# Shaping a nanobody against a Parapedobacter DUF4397 protein

The target was a DUF4397 domain-containing protein from Parapedobacter, possibly just one domain of it. The nanobody's site was a patch of β-strands bearing aromatic and aliphatic side chains, bordered by loops.

Target sequence: MKKLMLLMLGGAMVATSAVAKEPQTQTAAKPDETALNKAYDEKMDAAALANGTLWGISNLSVGVYITAINTSTSQTYNLVVPANSTGAPSVSLPTGTYDISVSTSSVFANIYISDDDDSYTVNNVYYHTFYNITISNIAATVVAVSYP

Starting nanobody: QVQLQESGGGLVQAGGSLRLSCAASGHTSSILVTGWFRQAPGKEREFVGAIIWAVGVTSYADSVKDRFTISRDNAKNTVYLEMNNLKPEDTAVYYCAAQTKATGPFPNEDGWDYWGQGTQVTVSS

Computed backbone of the complex, before any changes:
């Protein structure tokens, strides 16, 4: 069933010769639900591999080094915010839960992070790890660093 | 449900200074970033700069860095754009905008959830 609709595959969409299966009051066979379930499962698997974005911005005169480690796979992603940056560099990484470490080149700083649901700030540090941060495909996750 | 209102625009001679305000109301605790954009006649709207509310970290377009400063007053839910050494090419309608979810790099106009109505800045030579 798709056949009707679909089967549109090889010639299935040639809506003409299959008169034996009239759509209205006919008791035509239902579409094959197995194929629909497979297409649905494949679509869900692709969505599970979607990527999100991790940003960094900093007003520091030193570099800021950000490392995100996926808590399930241990895959690691790095993001560097250069010294005296005026931009917002980013990295793309699979959606999921990450532990995110921020190093401020041994300069005391205030470090802010936000994700889809939560935000946190740690003051007067030069290194900190934020645990269980969500990287989603709905909103970016942002690390922002400033002097105390 | 955030509302933004710009003010402080006007006519100023080249070399002068002007301070714009962006007052936020409504669910202001949801604001992560406030940004400034501008649109000159016949041009596309362009990014000017932004500030992260929680920590006061700022980012600026290269064309205005060193002349423009963004600051905040959390008690008044207001962000300021201080413009110094103004030039005729700074003539534009200035808009403030807010992100309640970070949706990409700052300069990208997409992903800003709320916008003000704009305030005109005119710099005469």
């Amino acid at each position: 069933m798709k056949k009707l609709m679909l089967l549109m595959l090889g010639g299935a969409m040639v809506a003409t010769s299959a008169v034996a299966k009239e759509p209205q009051t006919q008791t035509a066979a239902k579409p094959d639900e197995t194929a629909l379930n497979k297409a649905y499962d494949e679509k869900m698997d692709a969505a599970a591999l979607a990527n999100g974005t991790l940003w960094g911005i900093s007003n520091l005169s030193v570099g800021v080094y950000i490392t995100a480690i996926n808590t399930s796979t241990s895959q690691t992603y790095n993001l560097v915010v250069p010294a005296n940056s005026t931009g917002a560099p980013s990295v793309s990484l699979p959606t999921g839960t990450y532990d995110i470490s921020v190093s401020t080149s041994s300069v005391f700083a205030n470090i802010y992070i936000s994700d889809d649901d939560d935000s946190y700030t740690v003051n007067n540090v030069y290194y900190h790890t934020f645990y269980n941060i969500t990287i989603s495909n709905i909103a970016a996750t942002v690390v922002a660093v400033s002097y105390p | 449900q955030v509302q933004l209102q710009e003010s402080g625009g006007g006519l100023v001679q080249a070399g002068g200074s002007l301070r714009l305000s962006c007052a936020a109301s409504g669910h202001t605790s949801s604001i992560l970033v406030t940004g400034w954009f501008r649109q000159a006649p016949g041009k596309e709207r362009e990014f000017v700069g932004a500030i992260i509310w929680a920590v006061g970290v700022t980012s600026y377009a290269d064309s205005v860095k060193d002349r423009f400063t963004i600051s905040r007053d959390n008690a008044k839910n207001t962000v300021y754009l201080e413009m110094n050494n103004l030039k005729p090419e700074d003539t534009a309608v200035y808009y403030c905008a807010a992100q309640t979810k970070a949706t990409g790099p700052f300069p990208n106009e997409d992903g800003w959830d709320y916008w003000g109505q704009g305030t005109q800045v005119t710099v005469s030579s």

Residues are numbered sequentially along each chain, not by an antibody scheme. Every structure and binding outcome here was computed rather than measured.

At the start, the nanobody's CDR2 loop lay across target I57, Y112 and A144, while CDR3 reached target W55, A139 and A140. Each variant was made from the best design so far, called the working design, and compared with it.

## 1. T58→S and A102→F

Together, T58→S in CDR2 and A102→F in CDR3 greatly improved predicted binding. Binder F102 kept alanine's backbone hydrogen bond with target A140 and added contacts with target Y112, S114 and V142, plausibly covering surface that a methyl group could not reach. Binder S58 gave up threonine's backbone hydrogen bond to target N59. This variant alone could not divide the credit, and both replacements entered the working design.

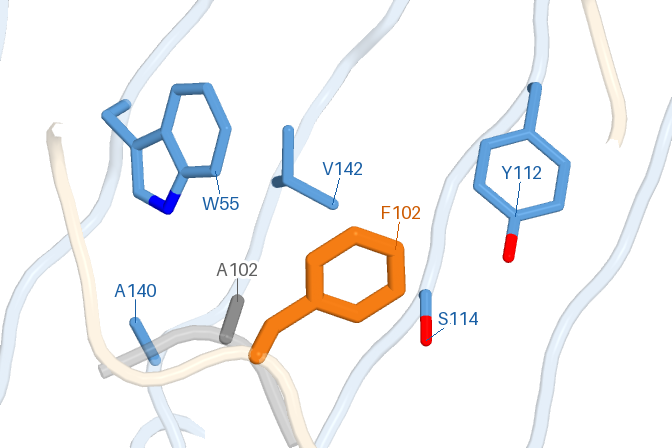
A102→F near target W55, Y112, S114, A140 and V142, with the old side chain gray, the new one orange and target residues blue. The close-ups each come from a single predicted structure, whose polar contacts are dashed; the discussion ignores those that don't recur across predictions.

## 2. P105→M

The CDR3 replacement P105→M was strongly disfavored by the calculation. Proline had rested against target T53, W55 and S90, whereas methionine met target W55, I57 and A88. Farther away, binder S59 and K65 lost their contacts with target T86. Proline's rigid ring may have held the loop in a useful shape, and it was retained.

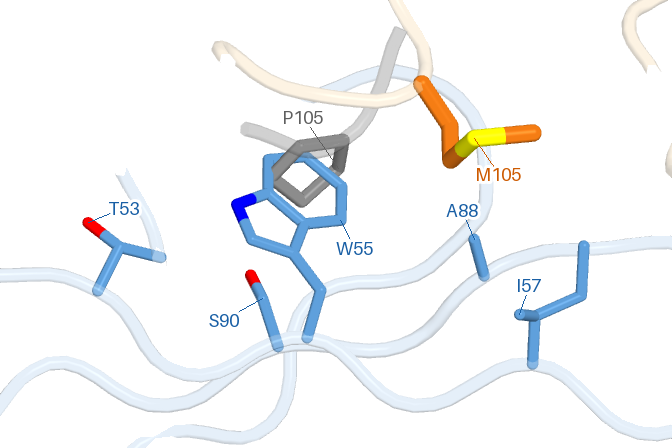
P105→M beside target T53, W55, I57, A88 and S90.

## 3. V57→I

With V57→I in CDR2, the nanobody was far less likely to bind, by the model. Valine had nestled among target I57, S58, N59, A144 and S146, but the isoleucine variant could not be placed reliably. There may have been no room for even one extra carbon, so valine stayed.

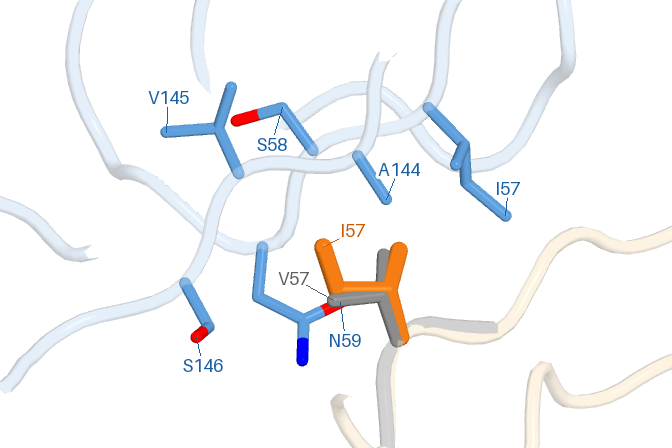
V57→I laid onto the earlier design's pose, near target I57, S58, N59, A144 and S146.

## 4. S59→Y

S59→Y in CDR2 was predicted to boost binding. Serine had touched target I57 and hydrogen-bonded to the backbone of target T86 and G87. Tyrosine gave up those bonds and lay against target I57 and G87, while binder I52 and V55 gained contact with target A144. Although some other contacts disappeared, a broad ring apparently suited this surface better than a small polar group. Y59 was carried forward.

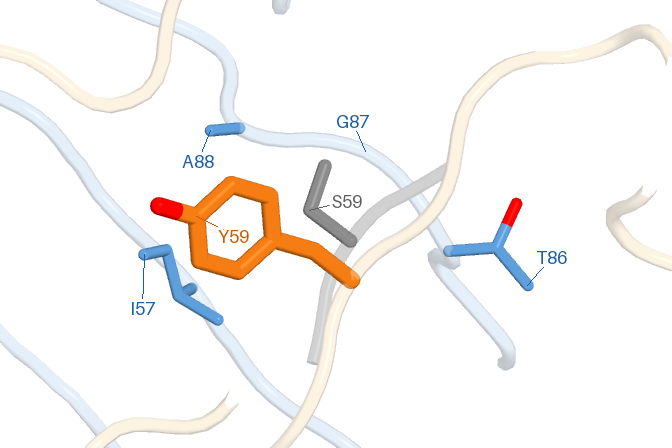
S59→Y with target I57, T86, G87 and A88.

## 5. F106→P

The predicted effect of F106→P in CDR3 was positive. Both residues leaned on target W55, and binder Y59 gained a contact with target A88. So modest a change explains little, though proline may have stiffened the loop while still offering tryptophan a nonpolar ring. P106 joined the working design.

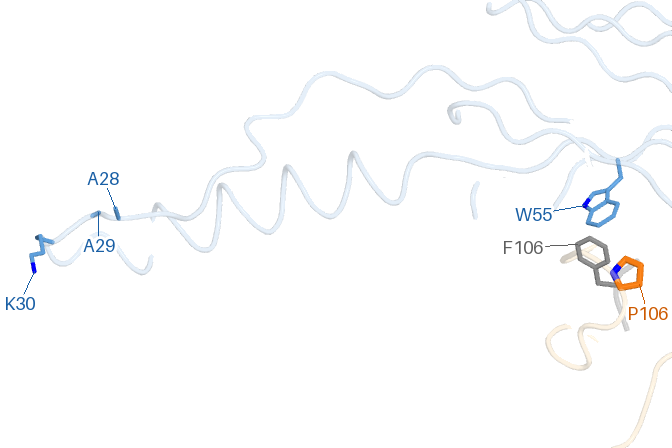
F106→P with target A28, A29, K30 and W55.

## 6. Y59→S

The reversal Y59→S reduced predicted binding. Tyrosine had spanned target I57, G87 and A88, of which serine reached only G87. Binder V55 also lost its contact with target A144 and its backbone hydrogen bond to target S146. This again pointed to the value of a ring bridging strand and loop, and tyrosine was kept.

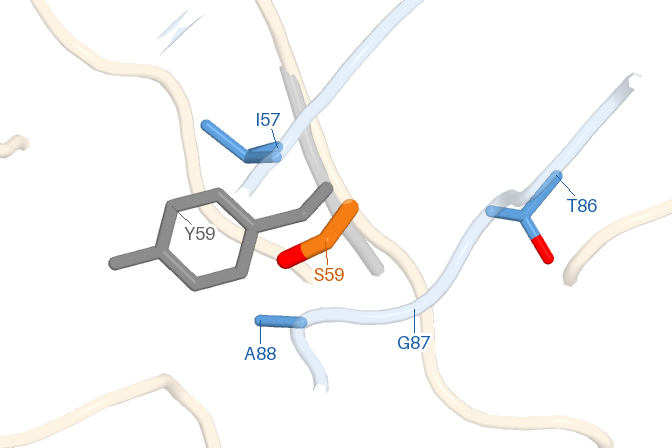
Y59→S beside target I57, T86, G87 and A88.

## 7. P105→F

Predicted binding fell sharply with P105→F. Proline had sat against target W55, but with phenylalanine no dependable arrangement of the complex emerged, leaving no new contacts to interpret. As with methionine, lost rigidity or added bulk could have been responsible. The replacement was dropped.

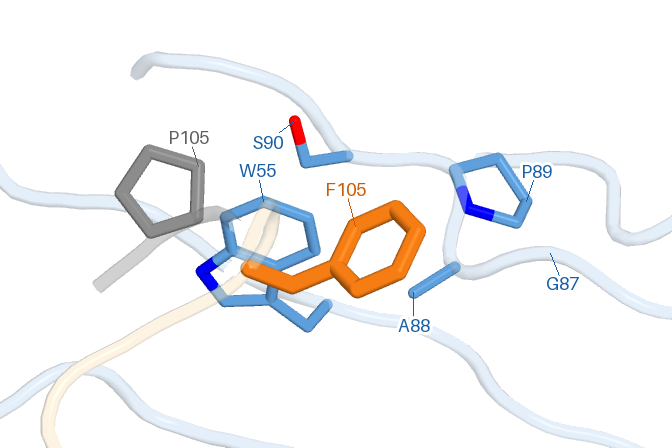
P105→F overlaid on the earlier design's pose, with target W55, G87, A88, P89 and S90.

## 8. S58→T

The calculation disfavored S58→T, which restored the starting residue. Serine had only grazed target I57, while threonine hydrogen-bonded to target N59 through both backbone and side chain. However, binder I52, V55 and V57 lost contact with target I57, A144 and S58, respectively. The branched residue may have gained its bonds at the expense of neighboring CDR2 packing. Serine remained.

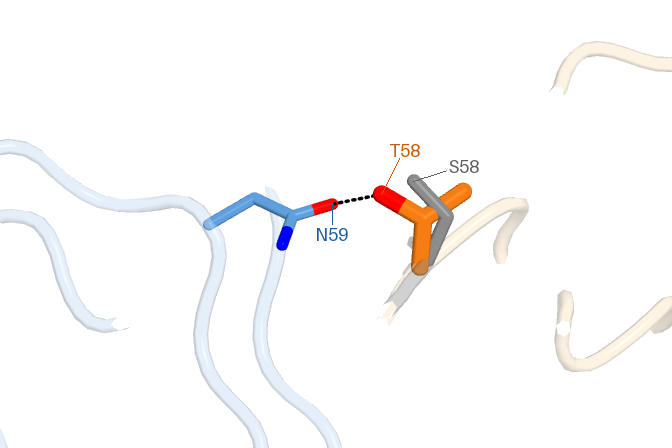
S58→T next to target N59.

## 9. S58→T and Y59→S

Combining S58→T and Y59→S was predicted to diminish binding greatly. Binder T58 regained its backbone hydrogen bond to target N59, and binder S59 bonded to the backbone of target T86. Contact with target I57 survived, but tyrosine's coverage of target G87 and A88 did not. The pair fared worse than either reversal alone, suggesting that their costs accumulated, and neither was adopted.

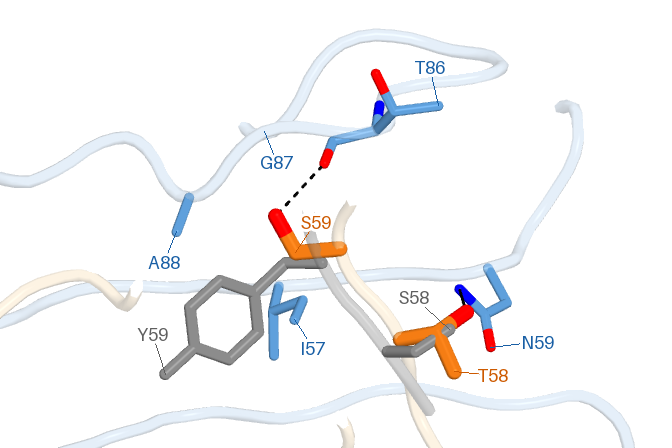
S58→T and Y59→S among target I57, N59, T86, G87 and A88.

## 10. Y59→F

Y59→F left predicted binding essentially unchanged. Phenylalanine covered target I57, G87 and A88 just as tyrosine had. Because the two differ only by a hydroxyl group, the ring was probably the useful part. The working design kept tyrosine.

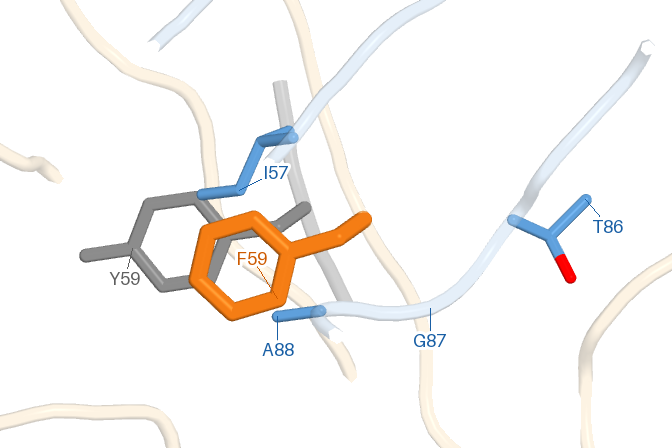
Y59→F near target I57, T86, G87 and A88.

## 11. S58→T and P105→F

Pairing S58→T with P105→F had a strongly negative predicted effect. Binder T58 again made a backbone hydrogen bond to target N59, while binder position 105 exchanged target W55 for A88. The backbone hydrogen bond between binder framework residue Y60 and target T86 vanished, along with some CDR2 packing. Both replacements had been disfavored separately, and the pair was set aside too.

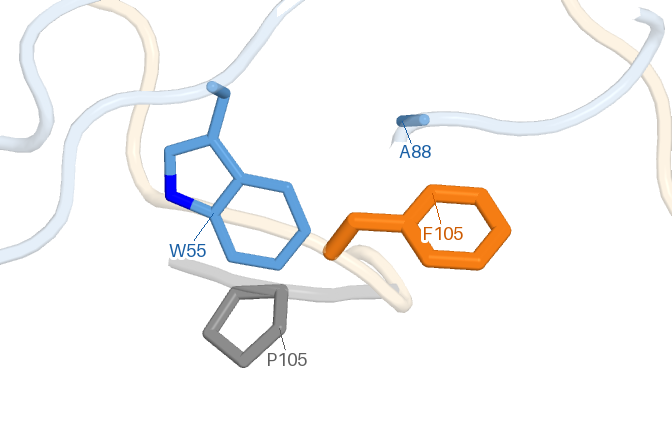
P105→F with target W55 and A88.

## 12. K101→A

K101→A in CDR3 made the nanobody much less likely to bind, by the model. Lysine had formed a salt bridge with target D116 and rested on target A139, whereas alanine made no lasting contact. A long, positively charged side chain seemed well matched to this acidic loop position, and contacts gained elsewhere did not compensate. Lysine stayed.

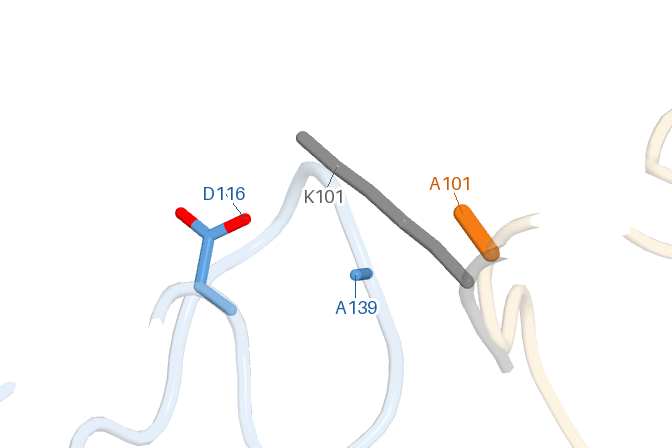
K101→A beside target D116 and A139.

## 13. S58→R

Predicted binding was greatly reduced by S58→R. Where serine had brushed target I57, arginine made a backbone hydrogen bond to target N59. Meanwhile, binder V57 lost contact with that asparagine, and binder V55 lost its backbone hydrogen bond to target S146. As with threonine, a larger residue appeared to unsettle its neighbors, so serine was retained.

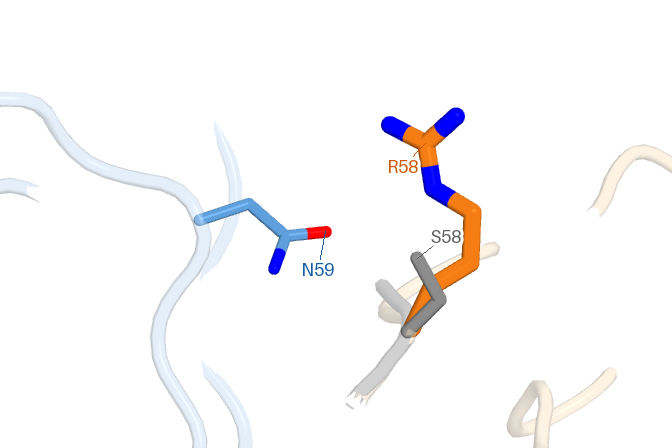
S58→R near target N59.

## 14. L32→F and P105→M

The variant carrying L32→F in CDR1 and P105→M in CDR3 was disfavored by the calculation. Binder F32 settled against target Y112 and S114, which leucine had hardly reached, and binder M105 kept target W55 while adding A88. Yet binder I52 lost target I57 and Y112, and binder V55 lost target A144. Neither replacement was kept, although the effect of L32→F alone remained unknown.

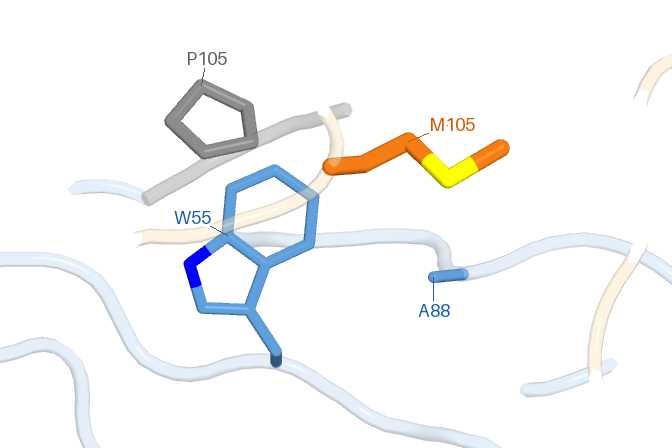
P105→M alongside target W55 and A88.

## 15. F102→L

F102→L was predicted to diminish binding substantially. Leucine preserved the backbone hydrogen bond with target A140 and the contacts with target W55 and V142, losing only the packing against A140. That small difference does not fully explain the large drop, but a flat aromatic ring may have filled this space better than a branched chain. Phenylalanine remained.

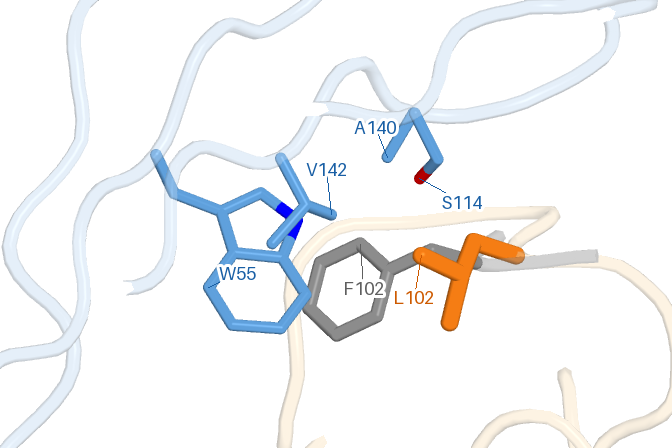
F102→L among target W55, S114, A140 and V142.

## 16. I52→W

For I52→W in CDR2, the predicted effect was strongly negative. Isoleucine had fitted against target I57, Y112 and A144, while the tryptophan variant had no trustworthy placement on the target. Its double ring was probably too large for this spot, and the replacement was discarded.

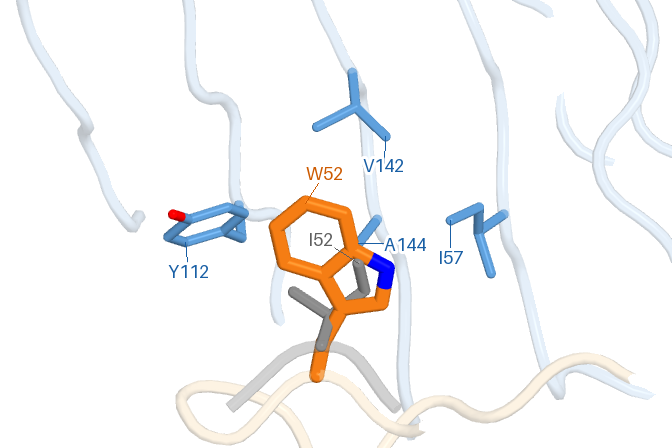
I52→W with target I57, Y112, V142 and A144.

## 17. G104→F

G104→F in CDR3 sharply reduced predicted binding. Glycine had lightly touched target W55 and A140, and phenylalanine only skimmed W55. The nanobody shifted, separating binder I52, V55 and F102 from target I57, A144 and W55, respectively. Glycine's small size or backbone freedom may have been needed to seat the loop, and it stayed.

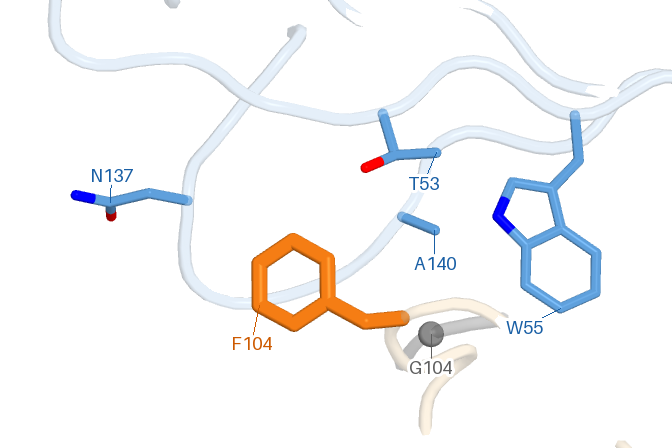
G104→F near target T53, W55, N137 and A140.

## The resulting design

The best design overall carried T58→S, S59→Y, A102→F and F106→P. Its predicted binding was greatly improved over the starting nanobody, and its interface was modelled with confidence.

Final sequence: QVQLQESGGGLVQAGGSLRLSCAASGHTSSILVTGWFRQAPGKEREFVGAIIWAVGVSYYADSVKDRFTISRDNAKNTVYLEMNNLKPEDTAVYYCAAQTKFTGPPPNEDGWDYWGQGTQVTVSS

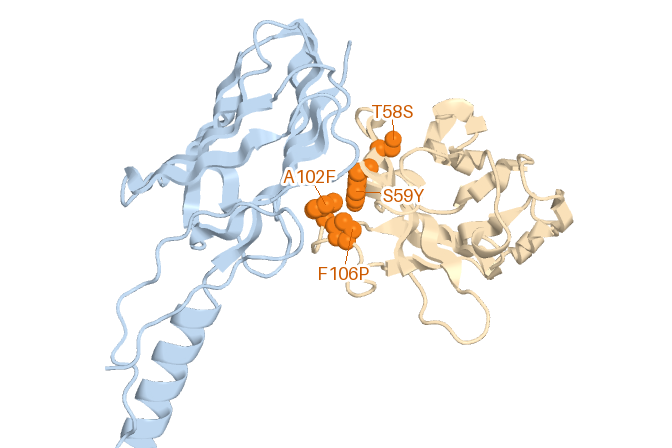
The whole final complex, with the target pale blue, the binder pale orange and side chains that differ from the start as orange spheres.

## What this target wants from a binder

The predictions favored close nonpolar packing across the target's strands. In CDR2, binder I52, A54, V55 and V57 together covered target I57, Y112 and A144, with the smaller of the tested side chains preferred at binder positions 52 and 57. Binder position 58 did best as serine, and position 59 as tyrosine or phenylalanine spanning target I57, G87 and A88. Backbone hydrogen bonds linked binder V55 and Y60 to target S146 and T86, respectively.

In CDR3, the calculation favored lysine at 101 to pair with target D116, and phenylalanine at 102 against target W55, A140 and V142. It also preferred glycine at binder position 104, followed by prolines at 105 and 106 resting on target W55.

The predictions argued against adding bulk at binder positions 52, 57, 58 or 104, shrinking the side chains at 59, 101 or 102, or replacing P105. Extra hydrogen bonds or local contacts were no guarantee of better predicted binding, especially when the neighboring packing was lost.